Biochemist: The target is a DinB-like domain-containing protein from unclassified Candidatus Eisenbacteria, possibly just one domain of it.

Target sequence: MEVVSRHVLALPEGFRAREIASFVSQMDDQTRRLTADTRGATVEELGWQPAQGMNTIGMLLAHIAIVEVHWTQFGVLGRAPAPFVESLGIGGDDDGMPLPAEGTPPAALAGKDLAFFDDLLARARRQYKEVATGLAESDLDRVVTRTDRRGRARELDVRWILYHMLEHFAGHYGQILLLRHQYRARQPKA

Starting 64-residue minibinder: SEEKIKKIIYKKVMEIYKLAEEKGNLTPDEMYEMLKEFVKKHGLSEELLIKGFRYLMKLLDDDF

A model of the two together, with the target as the first chain:
């Protein structure tokens, strides 16, 4: 039988544990696939809002980058995330999420092209990899405590945080694909 | 100096978050009022209050 496709998650070098290298490989696979699936997206498409209060592709791309920095720096290391988010070239609220019911996209993203968002994602992944190189296998079992919106303690380990960044990316990736489909199906008013 | 003003509000947000961790029972309304008092004391805009509070809620949101 002829091989028509190949999906192999090679483990990158430079990480202290195979499980950590596997998370890195999966995160990079997500970005590679998202980049392929957003190729050719125009400024108009990236800023297209299906209806007031709904997110745009550009907002979701910025959000993915902001959240990756947030969970890496704040989640794993307990560092205040705002300076690291600002090093991406945007503020921590510049994804505009959550939008109010009649909200419009944030001004910070107006007119931004695909190269801008690809750069945000690359910068976020760079700091993720820098932190990941410093993690030992035993760090994955380290439990951190977070406070929820009701003031209650949540416990989560570093393994879950790495998993969460992956599943968070994948969830918004699915939303981006839906928006691309909706954009192609749109009927401009005559 | 808009970037300097943003840094001030984000720093205060982190202080409020750390206090919420220490107390373990600080509600969103209590955190909002703390941020609102800070914004008023420093003559900052309502827009910055809303941005700061949204950022604080992101720190507390496990699905955001």
């Amino acid at each position: 039988m002829e091989v028509v496709s190949r999906h192999v998650l090679a483990l990158p070098e430079g990480f202290r544990a195979r499980e950590i290298a596997s998370f890195v490989s999966q995160m990079d696979d997500q970005t590679r696939r998202l980049t392929a699936d957003t190729r050719g997206a125009t400024v108009e498409e990236l800023g297209w809002q299906p209806a007031q209060g709904m997110n745009t592709i550009g907002m979701l791309l910025a959000h993915i980058a902001i959240v990756e920095v947030h969970w890496t720096q704040f989640g794993v290391l307990g560092r205040a995330p705002a300076p690291f988010v600002e090093s991406l070239g945007i503020g921590g609220d510049d994804d505009g999420m959550p939008l109010p019911a009649e909200g419009t996209p944030p001004a910070a993203l107006a007119g931004k092209d695909l190269a801008f968002f690809d750069d945000l994602l690359a910068r976020a992944r760079r700091q993720y990899k820098e932190v990941a190189t410093g993690l030992a296998e035993s760090d994955l079992d380290r439990v951190v405590t977070r406070t929820d919106r009701r003031g209650r303690a949540r416990e989560l380990d570093v393994r879950w945080i790495l998993y969460h960044m992956l599943e968070h990316f994948a969830g918004h990736y699915g939303q981006i694909l839906l928006l691309r489909h909706q954009y192609r199906a749109r009927q401009p008013k005559a | 100096s808009e970037e300097k003003i943003k840094k001030i509000i984000y720093k205060k947000v982190m202080e409020i978050y750390k206090l919420a961790e220490e107390k373990g029972n600080l509600t969103p309304d209590e955190m909002y009022e703390m941020l609102k008092e800070f914004v008023k004391k420093h003559g900052l805009s309502e827009e910055l209050l809303i941005k700061g509070f949204r950022y604080l809620m992101k720190l507390l949101d496990d699905d955001f």

What does the site look like?

Structural biologist: It spans helices, strands and loops, including an acidic stretch from Asp93 to Asp95. Structures and binding changes alike are computed predictions, not measurements.

Biochemist: In the first round, how do Y17D and L59Y affect recognition of the target?

Structural biologist: Predicted recognition is essentially unchanged. The binder's first helix gains an acid and its third an aromatic ring, but neither design docks convincingly. The start remains the running best.

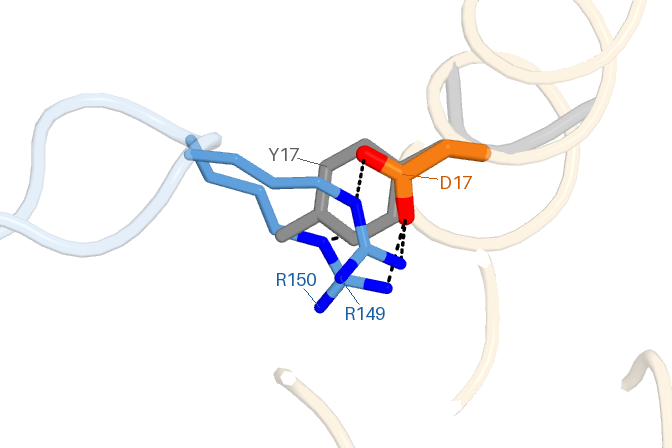
Y17D near target Arg149 and Arg150, with the old binder overlaid on the new pose, the old side chain gray, the new orange and target residues blue. Throughout, dashed lines are the polar contacts of just the one model drawn; some don't hold up in repeat predictions, and the text doesn't count them.

Biochemist: Is Y10K with R54Y an improvement?

Structural biologist: No, it's a predicted step backward. The binder's first helix trades a ring for a positive charge and its third does the reverse. Without a reliable pose, contacts cannot explain the decline.

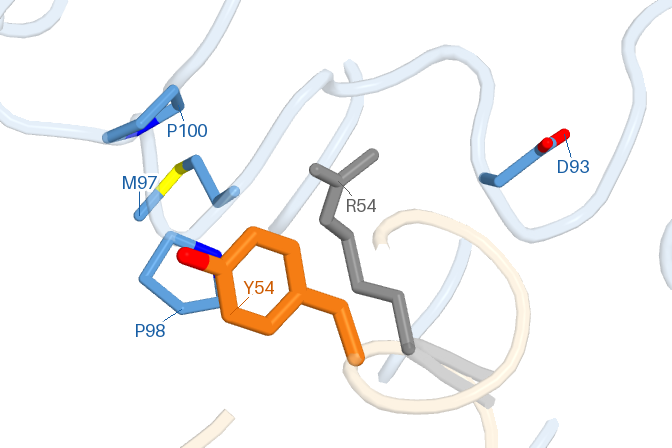
R54Y with target Asp93, Met97, Pro98 and Pro100.

Biochemist: Would you call K6Y beneficial, detrimental or neutral?

Structural biologist: Strongly beneficial in the prediction, and it becomes the running best. The binder now settles into a pose, yet its Tyr6 makes no consistent target contact. Replacing a flexible lysine with a ring might help organise the first helix's binding face.

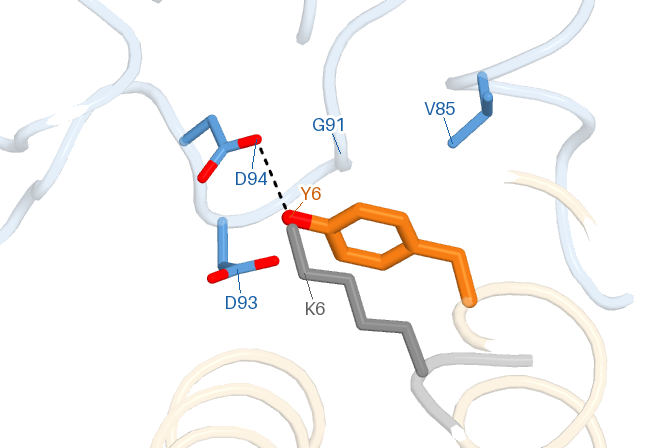
K6Y with target Val85, Gly91, Asp93 and Asp94.

Biochemist: Does Y55V make it a worse binder?

Structural biologist: No, it's predicted to bind better, so we keep it. In the binder's third helix, Tyr55 only grazes target His70 and Ala82, whereas valine nestles against Pro81, Gly92 and Asp93. Binder Tyr10 loses a hydrogen bond to target Asp93, but Leu59 reaches target Ala80, and Asp61 gains a backbone hydrogen bond with target Arg154. The smaller side chain probably lets the helix sit closer.

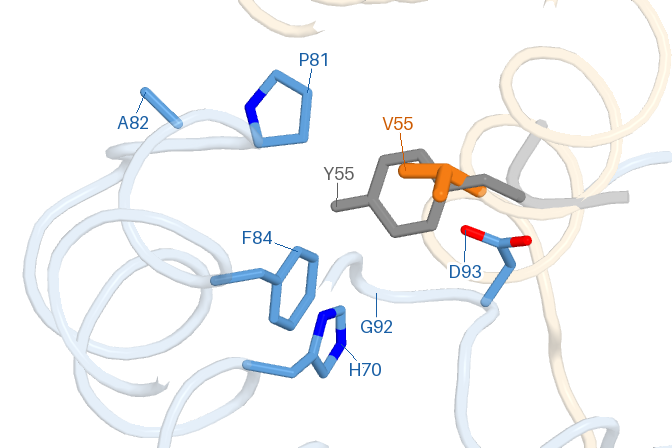
Y55V with target His70, Pro81, Ala82, Phe84, Gly92 and Asp93.

Biochemist: What does E21A do to recognition?

Structural biologist: Predicted recognition suffers badly. The first-helix glutamate only brushes target Thr147, while alanine rests against it. Binder Met57 and Asp61 gain contact with target Arg149, but Asp61 loses its backbone bond to Arg154. That bond may matter more than the added packing.

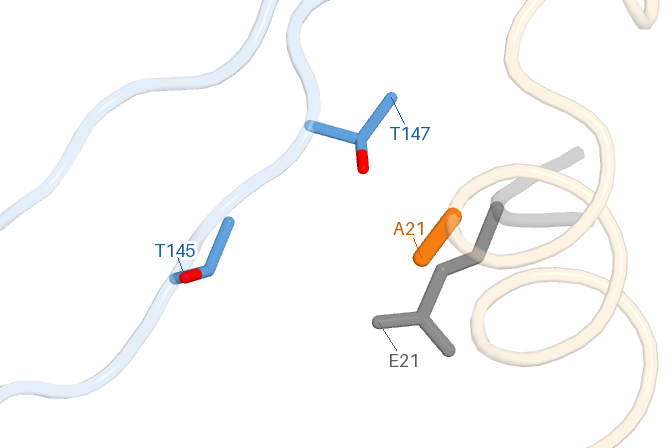
E21A with target Thr145 and Thr147.

Biochemist: Does K51R improve on the running best?

Structural biologist: No, it's a large predicted setback. Binder Lys51, in the third helix, forms salt bridges with target Asp93 and Asp94, but arginine keeps only the first. Although binder Arg54 gains contact with Asp93, Val55 loses target Pro81 and Asp93, and Leu59 loses Ala80. The charge is unchanged, so arginine's bulkier tip may be displacing the helix.

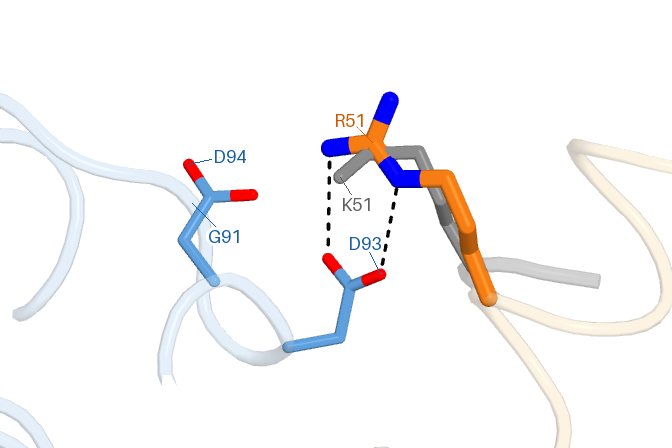
K51R with target Gly91, Asp93 and Asp94.

Biochemist: Which label fits M14D with D62G: beneficial, detrimental or neutral?

Structural biologist: Beneficial, by prediction, and both carry forward. Each loosens its own contact: binder residue 14 goes from lying against target Ala80 to skimming Ala80 and Pro81, and loop residue 62 eases off target Arg154. Binder Tyr10 gains target Phe84 and Val85, while Arg54 gains packing against target Asp93 and Lys51 lets go of it. The binder may be reseating, though neither mutation can be credited alone.

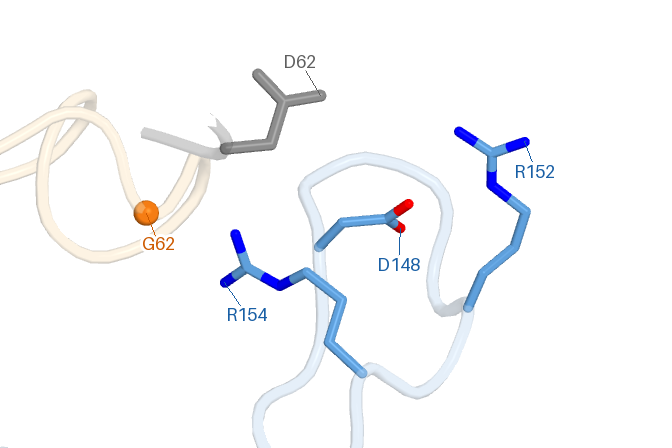
D62G with target Asp148, Arg152 and Arg154.

Biochemist: Is binding weaker after I8M?

Structural biologist: Yes, it's predicted to be weaker. Neither side chain at this first-helix position touches the target consistently, so any cost may lie in the binder's own packing.

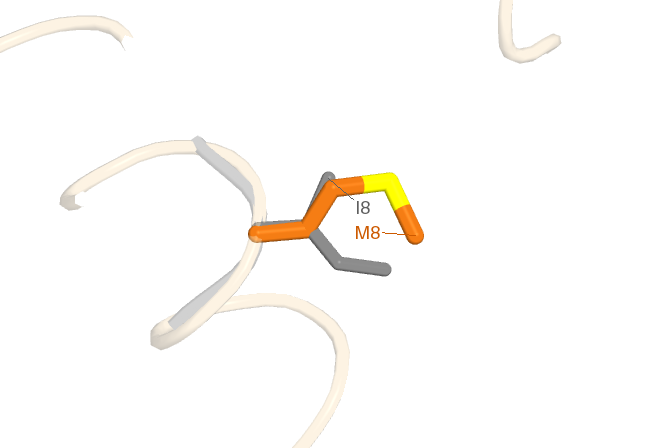
I8M, with no target residue close enough to draw.

Biochemist: How does recognition respond to E3I with D63L?

Structural biologist: It suffers in the prediction. Binder residue 3 touches target Val85 either way, and loop residue 63 makes no steady contact. Binder Lys7 gains target Glu86, and Asp14 and Tyr17 gain Ala80. But Tyr10 loses target Val85, Val55 loses Asp93, and Leu60 loses its backbone bond to Arg154. Those losses apparently outweigh the gains.

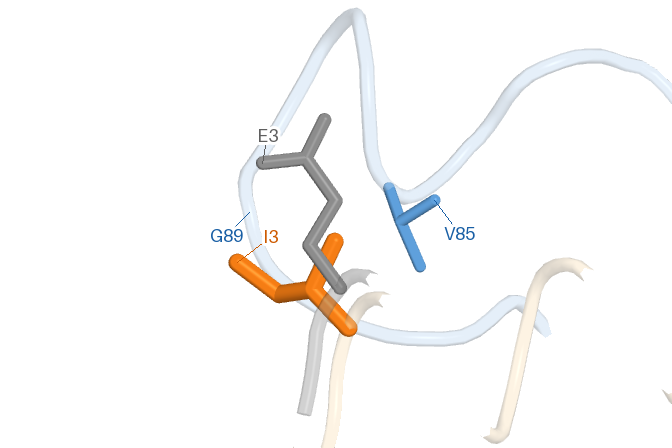
E3I with target Val85 and Gly89.

Biochemist: Is L26W with L59A a step forward?

Structural biologist: No, it's a long predicted step back, leaving no dependable pose. Binder Leu59 lies against target Phe74 and Ala80, a hydrophobic patch that alanine may be too short to cover. Leu26, in a binder loop, only grazes target Arg149. Either mutation could be responsible.

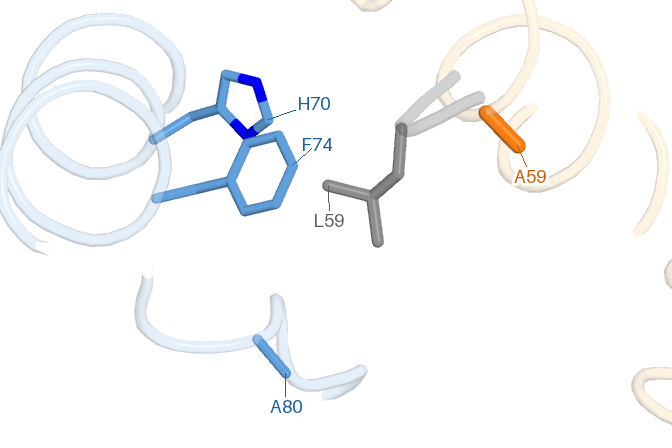
L59A with target His70, Phe74 and Ala80.

Biochemist: How would you label V55Y?

Structural biologist: Strongly detrimental, as modelled. The binder's restored tyrosine meets target Phe84, giving up valine's seat against Pro81, Gly92 and Asp93. Binder Tyr10 and Lys58 gain hydrogen bonds to the target's backbone, but Tyr10, Val13 and Arg54 lose packing against target Val85, Pro81 and Asp93, respectively. Valine wins in both directions, which suggests that a ring is too bulky here.

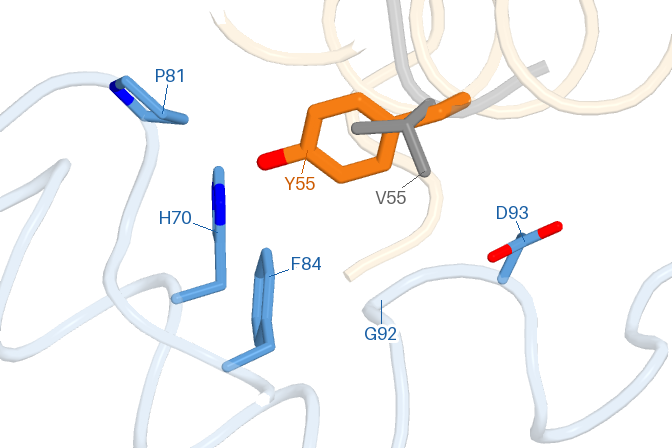
V55Y with target His70, Pro81, Phe84, Gly92 and Asp93.

Biochemist: Does L26I bind worse than the running best?

Structural biologist: Yes, far worse in the prediction, with no trustworthy pose. Losing a glancing contact with target Arg149 hardly explains that. Isoleucine branches closer to the backbone than leucine, which might disturb the binder's loop or core.

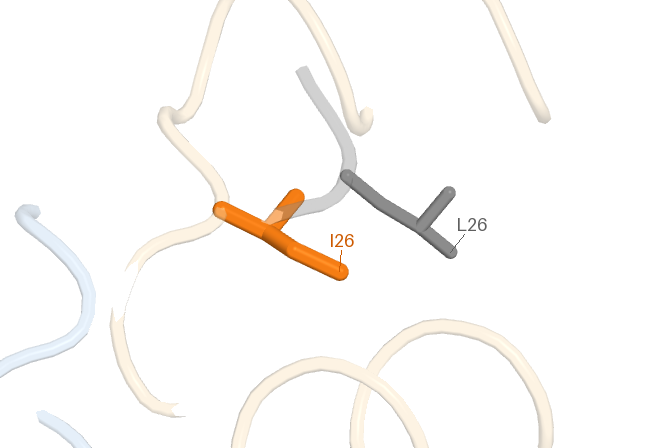
L26I, with no target residue close enough to draw.

Biochemist: What happens to recognition with L26R and F64Y?

Structural biologist: Predicted recognition falls sharply, and the pose becomes uncertain. The binder's terminal Phe64 lies against target Ile66, His70 and Phe84, where an added hydroxyl might be awkward. However, every replacement of binder Leu26 so far accompanies a lost pose, so we cannot single out the tyrosine.

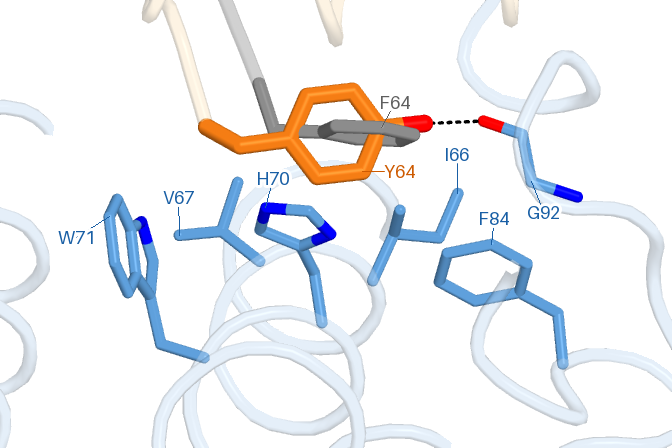
F64Y with target Ile66, Val67, His70, Trp71, Phe84 and Gly92.

Biochemist: Is Y10G with F64V an improvement?

Structural biologist: No, it's a major predicted decline, without convincing docking. Binder Tyr10 covers target Pro81, Phe84, Val85 and Gly91 and hydrogen-bonds to the Gly92 backbone. Glycine removes that side chain and tends to destabilise helices, while valine offers less surface than binder Phe64. Two likely anchors go at once, so their shares are unknown.

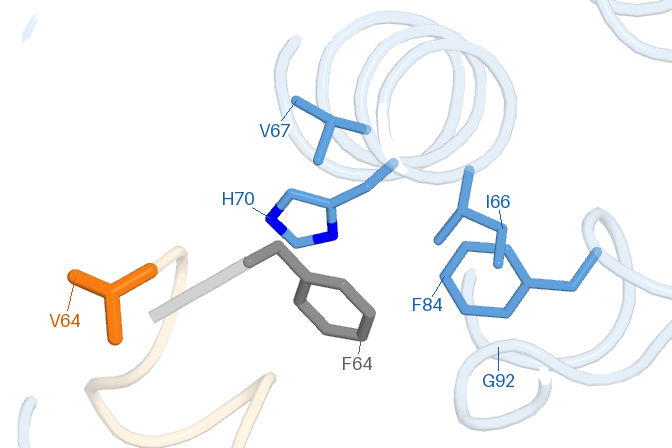
F64V overlaid on the earlier design's pose, with target Ile66, Val67, His70, Phe84 and Gly92.

Biochemist: Is D14Y with R54K beneficial, detrimental or neutral?

Structural biologist: Predicted to be very detrimental. Unlike the lightly touching aspartate, binder Tyr14 spreads over target Phe74, Arg79, Ala80 and Pro81 and bonds to the Gly78 backbone. Binder Lys54 still touches target Asp93, but lacks arginine's salt bridge to it and hydrogen bond to the Pro98 backbone. Despite other gains, binder Tyr10, Val13 and Val55 lose target Phe84, Pro81 and Asp93, respectively. Added bulk, the shorter lysine or both may unseat the binder.

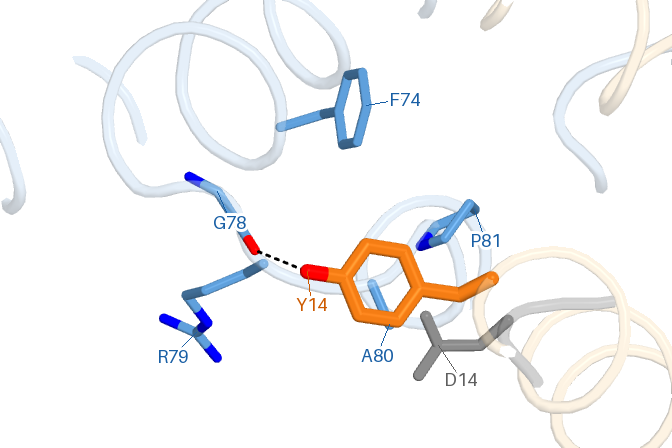
D14Y with target Phe74, Gly78, Arg79, Ala80 and Pro81.

Biochemist: Which design is best overall?

Structural biologist: The one carrying K6Y, Y55V, M14D and D62G. It is predicted to bind far better than the start, with a confidently modelled interface.

Final sequence: SEEKIYKIIYKKVDEIYKLAEEKGNLTPDEMYEMLKEFVKKHGLSEELLIKGFRVLMKLLDGDF

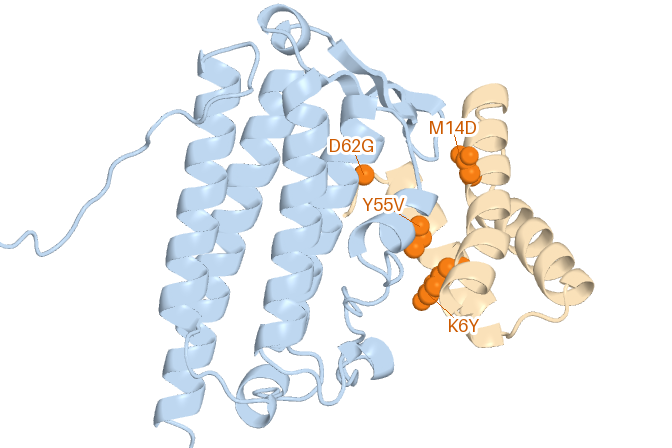
The final complex, with the target pale blue, the binder pale orange and side chains that differ from the start as orange spheres.

Biochemist: What does this target want from a binder?

Structural biologist: The predictions favor aromatic binder residues along the target's Pro81, Phe84 and Val85 surface. Tyr10 covers all three, Phe64 fits among Ile66, His70 and Phe84, and Tyr6 now touches Val85 and Gly91 and hydrogen-bonds to Asp94. Compact Val55 suits the space by target Pro81 and Gly92, while Leu59 and Tyr17 meet target Phe74.

They also favor complementary charges. Binder Lys51 pairs with target Asp94, Arg54 and Lys58 with target Asp93, and Asp61 with target Arg149. The binder's backbone at 60 and 61 hydrogen-bonds to target Arg154.

They disfavor tyrosine at binder position 55, arginine at 51, alanine at 21, methionine at 8 and replacing Leu26. Shrinking residues 10, 59 or 64, or enlarging 14, also looks risky, though those changes only appear in pairs.